Side-chain replacements in a minibinder against an ankyrin repeat protein

The starting design is a 72-residue minibinder that lays two helices and their connecting loop against an ankyrin repeat-containing protein from Alteromonadaceae. All structures and changes in binding described here are computed, not measured.

Target sequence: MTFSIDQKLIFAVRGKNLELVKERIAAGGNLNYQDVSHGSALVAAINNNDVTMIQYLIDHGSDVNAENAHGIVPIEIALHHATDEVVRLLAWSGAKLHSRSRPHWRKRLEECLSSR

Starting binder sequence: SDDDDDEEAKAEALDELLDLWTLVSKFSNKAYQIVLERFPPDDPDEQELMAIIATTEKAMKRLIDAMWDRVN

Structure prediction before any mutation:
């Protein structure tokens, strides 16, 4: 019923409400909080293909390499379902694949980075 | 060849589970967008609808986690 400020921050990202995201960060919300059920703010923005939100979160200290409960990093999620623009943004911001990442994700990443 | 086929089938199943996880997440994101557009923050109706969305998503992702554990 009652949600923490950290959970409310994630919900604001999921709802694409940047003004509310800013308010909840100012109120002390943790950008790097990972909710067991709701994941992270950064992954929520990736699932929305919300380039503006992704850039905002990265600029304010989101960890682009934080693994989820399945050991999957944000750029792998993007390679699976997000736009090329999102993939490039994450890669340029320092997101890295694991050595164990699936070959088709590495292949798509190489393609995204070599295209204009 | 049987071992290679098993690993390929396992990888395909895990990709399908990731697809399903993404679909659930996108459904929930849309629901949150609708609620935030129509109700002010901290409105009692907003809070109740957010809790229903969160509970529904949690149940669906619990199912996916269970399938993931049995495939992987």
């Amino acid at each position: 019923m009652t949600f923490s400020i950290d959970q409310k921050l994630i919900f604001a990202v999921r709802g694409k409400n940047l003004e509310l995201v800013k308010e909840r960060i100012a109120a002390g919300g943790n950008l790097n909080y990972q909710d067991v059920s709701h994941g992270s703010a950064l992954v929520a923005a990736i699932n929305n293909n919300d380039v503006t939100m992704i850039q905002y979160l990265i600029d304010h200290g989101s960890d682009v390499n934080a693994e989820n409960a399945h050991g999957i990093v944000p750029i792998e999620i993007a390679l699976h379902h997000a736009t090329d623009e999102v993939v490039r943004l994450l890669a340029w911001s320092g997101a890295k694949l694991h050595s164990r990442s699936r070959p088709h994700w590495r292949k798509r990443l190489e393609e995204c980075l070599s295209s204009r | 060849s049987d071992d290679d086929d098993d690993e390929e089938a396992k990888a395909e199943a895990l990709d399908e589970l990731l697809d399903l996880w993404t679909l659930v997440s996108k459904f929930s994101n849309k629901a949150y967008q609708i609620v935030l557009e129509r109700f002010p923050p901290d409105d009692p109706d907003e809070q109740e609808l957010m809790a229903i969305i969160a509970t529904t998503e949690k149940a669906m992702k619990r199912l996916i986690d269970a399938m993931w554990d049995r495939v992987n």

The binder's first helix runs from target R102, W105, H80 and H81, past N48 and R14, to F11 and G15. In the loop, binder D42 pairs with target K8. The second helix returns across target F3, F11 and S37 to H70 and I72. Each round alters the incumbent, meaning the best design so far, and is judged against it.

Round 1 makes A11N/L36Q/A54Y, and predicted affinity is higher. Binder A54 touched only target F3, whereas the tyrosine lies among target M1, F3, F11, D35 and H38 and hydrogen bonds to Q7, D35 and H38. An aromatic ring with a polar tip plausibly suits this partly greasy, partly polar pocket. Binder N11 makes a backbone hydrogen bond to target R102, which alanine only grazed, and binder Q36 trades packing on target G15 for a bond to the F11 backbone. The replacements cannot be credited separately, and all enter the incumbent.

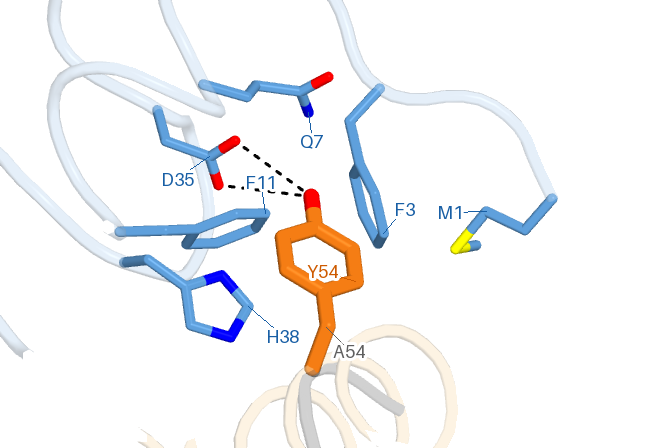
A54Y, with the old side chain in gray, the new one in orange, and target M1, F3, Q7, F11, D35 and H38 in blue. Dashes in these pictures mark polar contacts in a single prediction; the text counts only contacts that most of the models share.

In round 2, L18Y/S25N is expected to hurt. Binder L18 rests against target H80 and W105, but tyrosine keeps only H80. At binder position 25, asparagine lies against target N47 and the backbone hydrogen bond to target R14 disappears. Either larger side chain may fit its space poorly, and neither is kept.

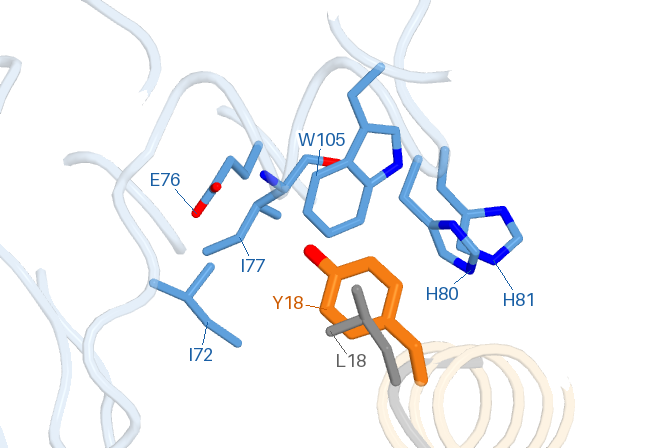
L18Y beside target I72, E76, I77, H80, H81 and W105.

Round 3 brings Y32K/K58L, which is predicted to weaken binding sharply. Binder Y32 covers target F11 and R14, while lysine gives up that packing and puts a positive charge near the arginine. Binder N29 also loses its hold on target N48. At binder position 58, contact shifts from target S37 to V36. Lost packing and repulsion at position 32 seem the likelier cause, though the pair is not separated. The incumbent stands.

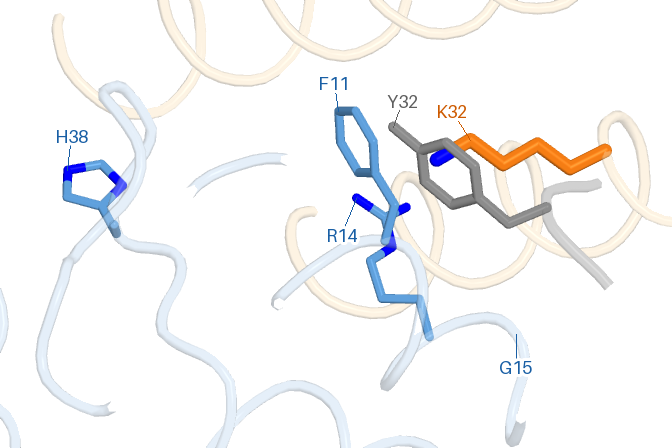
Y32K with target F11, R14, G15 and H38.

The Y54N/E57I variant of round 4 underperforms in silico and is dropped. Of the pocket around binder Y54, asparagine reaches only target F3. Binder E57 has a salt bridge to target R14 and a hydrogen bond to H38, but isoleucine can form neither and finds no lasting partner. Both losses could contribute.

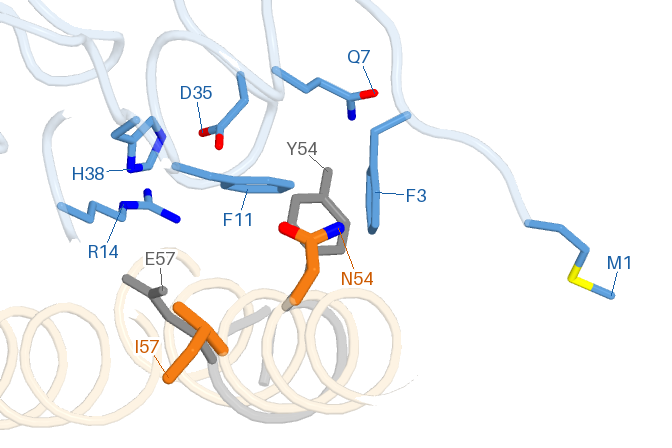
Y54N/E57I among target M1, F3, Q7, F11, R14, D35 and H38.

Round 5 tests L14F, and predicted affinity is about the same. Binder L14 only brushes target R102, while phenylalanine reaches target I72 and W105. Meanwhile binder W68 loses its packing on I72 and its bond to target H70, so one contact may simply be exchanged for another. Leucine stays.

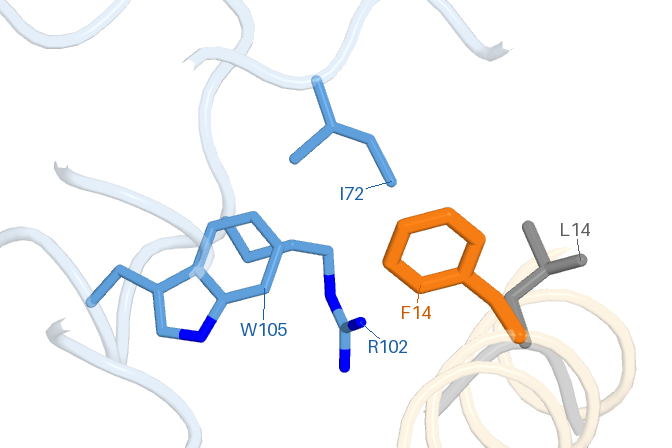
L14F near target I72, R102 and W105.

D19Y, in round 6, is predicted to weaken binding and is not adopted. Binder D19 hydrogen bonds to target H80, whereas tyrosine leans on the neighboring H81. Farther away, binder E57 loses its bond to target H38. These contacts alone do not settle which change matters.

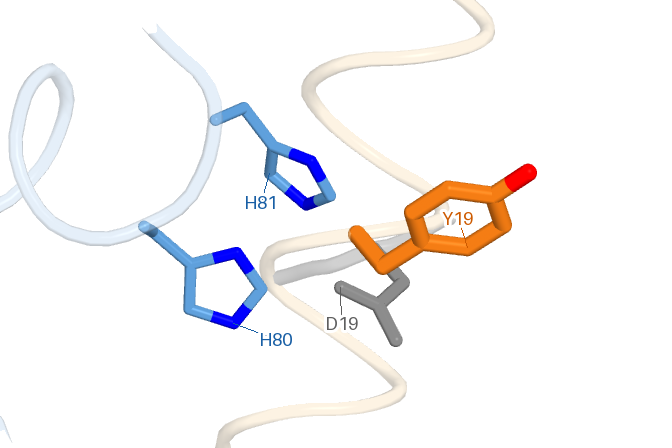
D19Y next to target H80 and H81.

Round 7 combines D19Y/D42L/E57L, and predicted affinity is lower. Tyrosine again swaps the bond to target H80 for contact with H81. Leucine at binder position 42 gives up the salt bridge to target K8, and leucine at 57 still touches target H38 but cannot pair with R14. Removing acids from a positively charged surface may be costly, but D19Y already hurts alone, so the others' share is unknown. None is retained.

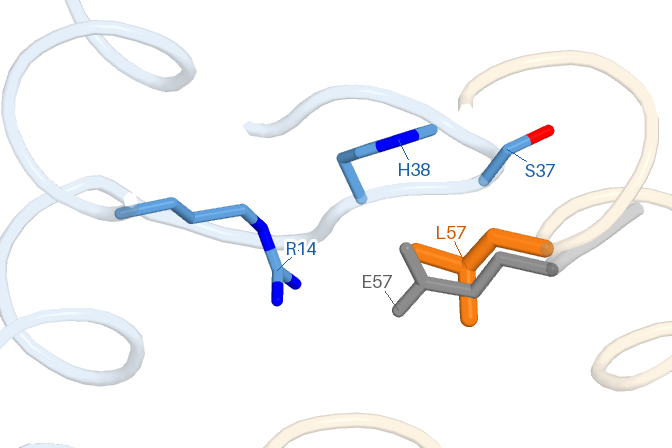
E57L with target R14, S37 and H38.

With W68L in round 8, predicted binding holds roughly level. Binder W68 bonds to target H70 and lies against H70 and I72, while the smaller leucine scarcely reaches H70. Binder W21 picks up contact with that histidine, which may compensate. The incumbent keeps its tryptophan.

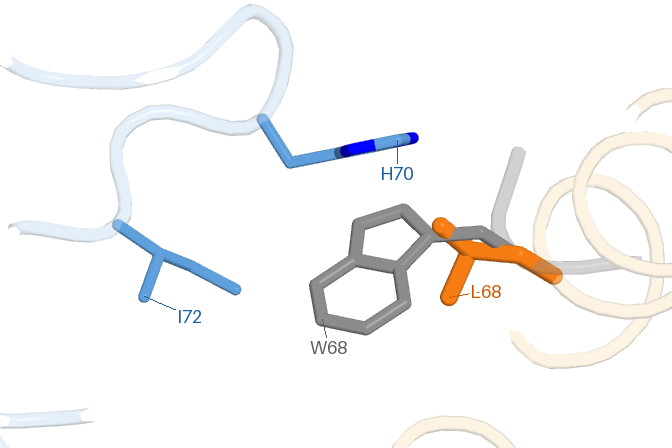
W68L beside target H70 and I72.

Round 9 introduces L18R/K61P, which underperforms in silico by a wide margin. Arginine at binder position 18 gains a salt bridge to target E76, but leaves W105 and sits near the positive R102. Proline removes binder K61's charge from beside target R14, yet it lacks the backbone NH that a helix needs and may distort the second one. Binder Q33 also loses hydrogen bonds to target R14 and N48. Either replacement could be responsible, and both are discarded.

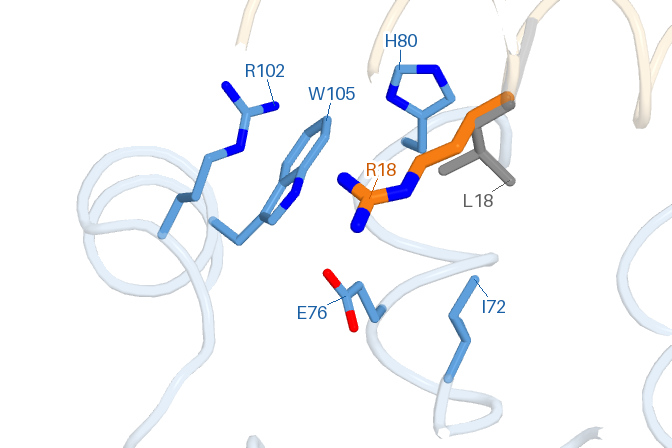
L18R among target I72, E76, H80, R102 and W105.

In round 10, Y54R on its own is expected to hurt. The binder's arginine forms a salt bridge with target D35, bonds to H38 and packs against F3 and H38, but it misses the tyrosine's contacts with target M1, Q7 and F11. A charge pair apparently cannot make up for a ring that fills the pocket, so Y54 remains.

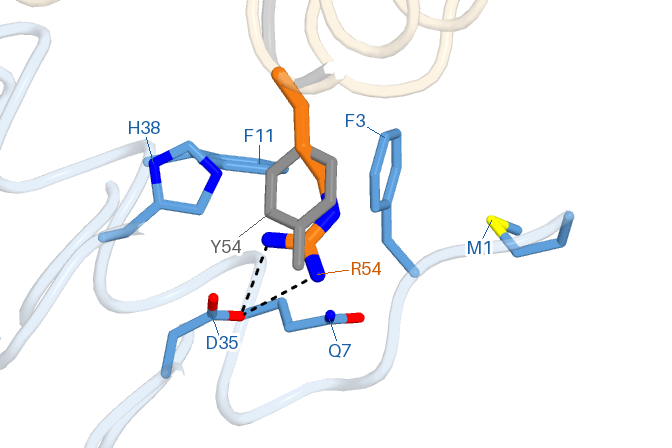
Y54R in the pocket of target M1, F3, Q7, F11, D35 and H38.

Round 11 makes K61L, which is predicted to strengthen binding. Binder K61 holds a positive charge close to target R14, whereas leucine is neutral, sits well in a helix and packs against target H38. Binder W21 and S25 also gain contacts with target N47, although binder E57 loses its bond to H38. Relief of repulsion together with the new packing is the likely reason, and L61 joins the incumbent.

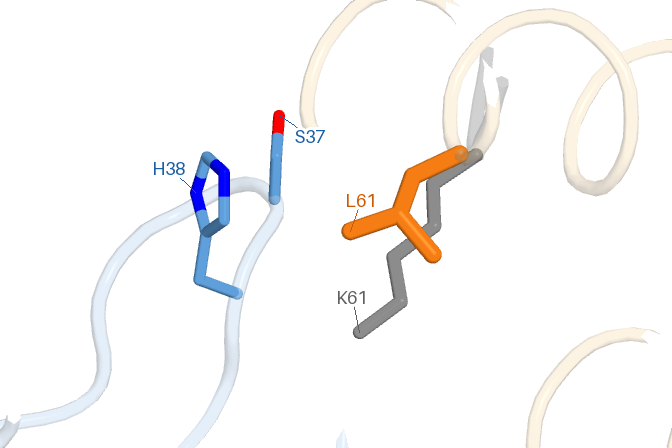
K61L beside target S37 and H38.

Predicted affinity is lower for Y54D/L61K in round 12. Aspartate at binder position 54 keeps contact with target F3, F11 and H38 but not with M1, Q7 or D35. Lysine at 61 restores the like charge near target R14, and binder W21 and S25 let go of target N47. The pair undoes features of earlier gains and is set aside.

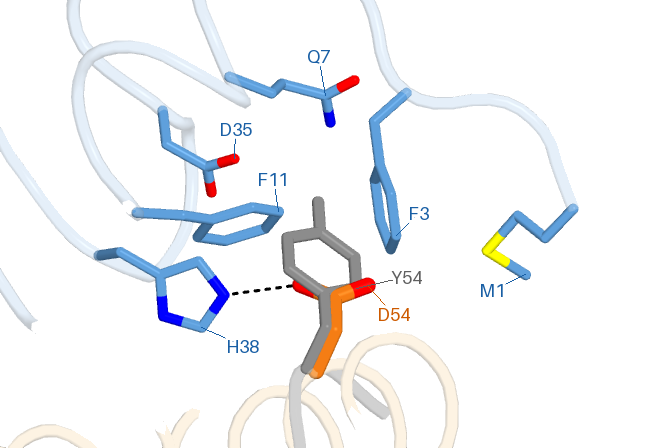
Y54D with target M1, F3, Q7, F11, D35 and H38.

Round 13 tests K58N, and it outperforms the incumbent in silico. Binder K58 merely rests on target H38, while asparagine hydrogen bonds to it. Binder E57 regains its own bond to H38, and binder W21 and D65 form bonds to target S37, though Y54 loses its backbone bond to H38. A short, neutral side chain may let this region settle more closely. N58 is carried forward.

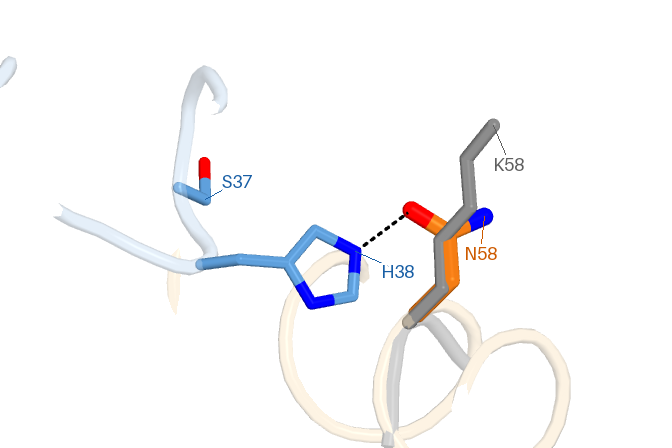
K58N next to target S37 and H38.

Q33H/M50Q, in round 14, is expected to help. Histidine at binder position 33 touches target G15 and bonds to its backbone, giving up glutamine's contacts with target R14, K16 and N48. Binder Q50 only skims target F3 and F11, where methionine packed on F11, and binder N58 loses its bond to target H38. The contacts, mostly losses, do not explain the gain. Both replacements pass into the incumbent.

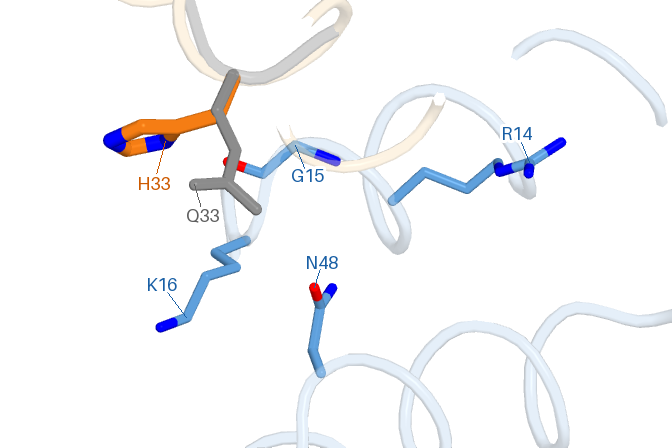
Q33H with target R14, G15, K16 and N48.

Round 15 makes D42S, with little change in predicted affinity. Binder D42 forms salt bridges from the loop to target K8 and R24, and serine has no persistent contact, while binder N58 recovers its bond to target H38. Salt bridges at the rim of an interface compete with water, which may be why these seem dispensable. D42 is left in place.

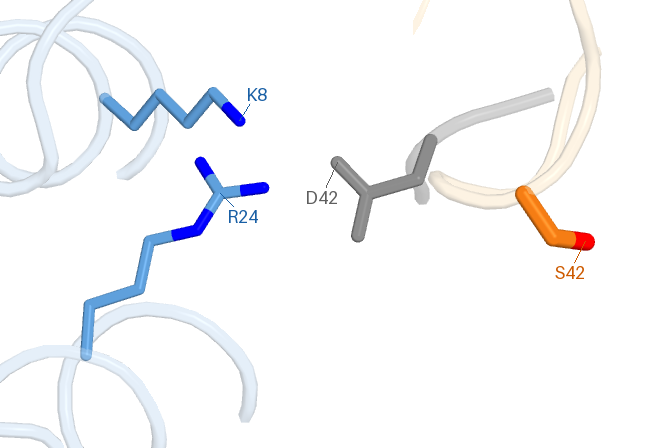
D42S near target K8 and R24.

In round 16, Y32V is predicted to weaken binding. Valine still touches target F11 and R14, but it offers less surface than the binder's tyrosine, and its branched shape is less suited to a helix. Binder S25 loses its bonds to target R14 and N47, and binder W21 its bond to S37. The ring probably helps seat this stretch of helix, and it stays.

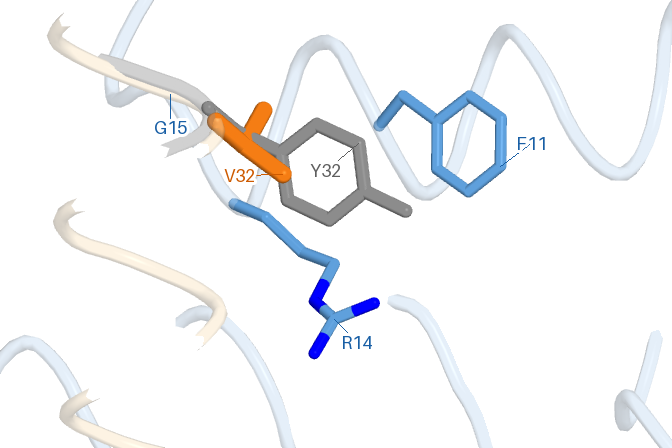
Y32V against target F11, R14 and G15.

Round 17 tries P44E, which is expected neither to help nor to hurt. Neither proline nor glutamate at this early position in the binder's second helix holds any contact with the target, consistent with a tolerant site. The bond from binder N58 to target H38 reappears, but the incumbent is unchanged.

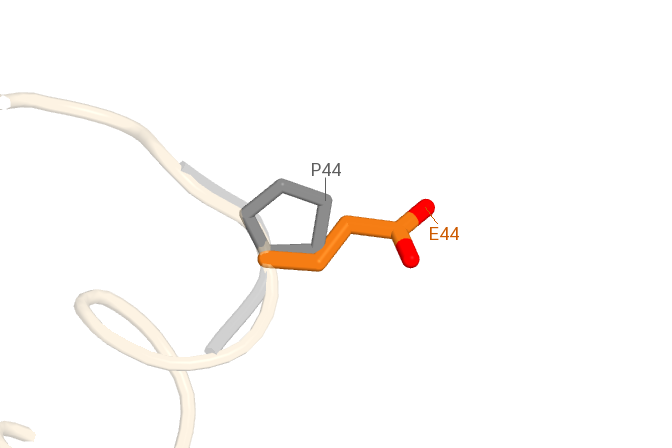
P44E, with no target residue close enough to be drawn.

D19F performs about as well as the incumbent in round 18 and is not taken up. Like tyrosine, phenylalanine exchanges binder D19's bond to target H80 for packing on H81, and here binder K26 gains a bond to the backbone of target N47. The H80 bond therefore looks replaceable. Tyrosine's poorer showing could reflect its hydroxyl or the earlier incumbent it was tested in.

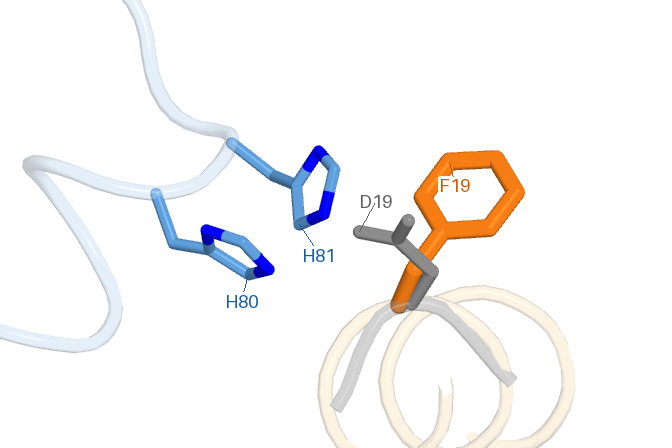
D19F beside target H80 and H81.

Round 19 makes Y54S, and predicted affinity is lower. Serine hardly reaches target F3 and F11 and loses the tyrosine's bonds to Q7 and D35. Binder T55 also comes away from target M1, and binder E57 no longer packs on H38. The small side chain presumably leaves the pocket underfilled, so tyrosine is retained.

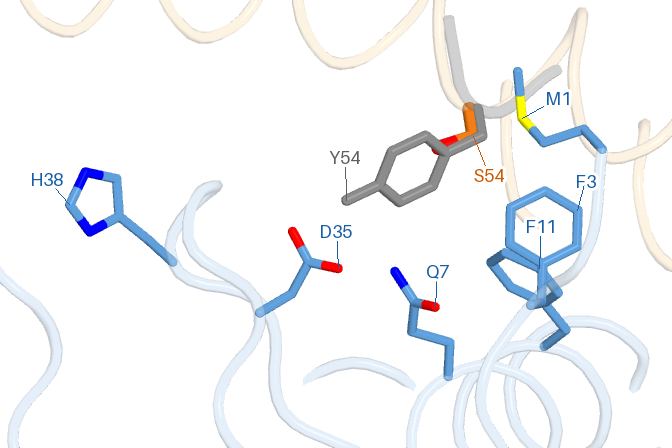
Y54S among target M1, F3, Q7, F11, D35 and H38.

The best design is the one from round 14, carrying A11N/Q33H/L36Q/M50Q/A54Y/K58N/K61L. Its predicted affinity is far higher than that of the starting design, and its interface is modelled with confidence.

Final binder sequence: SDDDDDEEAKNEALDELLDLWTLVSKFSNKAYHIVQERFPPDDPDEQELQAIIYTTENAMLRLIDAMWDRVN

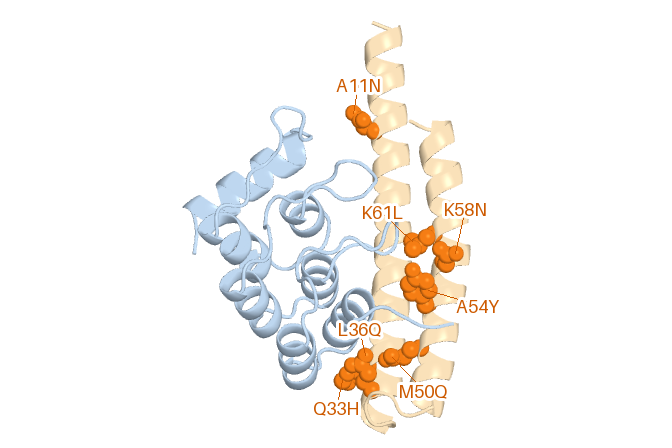
The whole final complex, with the target in pale blue, the binder in pale orange and the side chains that differ from the start as orange spheres.

Against this target, the predictions favor tyrosines at binder positions 54 and 32. Y54 fills the pocket of target M1, F3, F11 and H38 while bonding to Q7 and D35, and Y32 covers target F11 and R14. Near target S37 and H38, they favor neutral residues over lysine: leucine at binder position 61 and asparagine at 58. With less certainty, because these positions changed only alongside others, they favor an acid at 57 facing target R14 and leucine at 18 against target H80 and W105. Binder D15, W21 and N29 add contacts along the first helix but were never varied, and positions 14, 42, 44 and 68 tolerate the single replacements tried without gaining from them.

The predictions argue against smaller or charged residues at binder positions 54 and 32, positive charge near target R14, and tyrosine at binder position 19. More tentatively, they also disfavor arginine near target R102 and proline in the middle of the binder's second helix.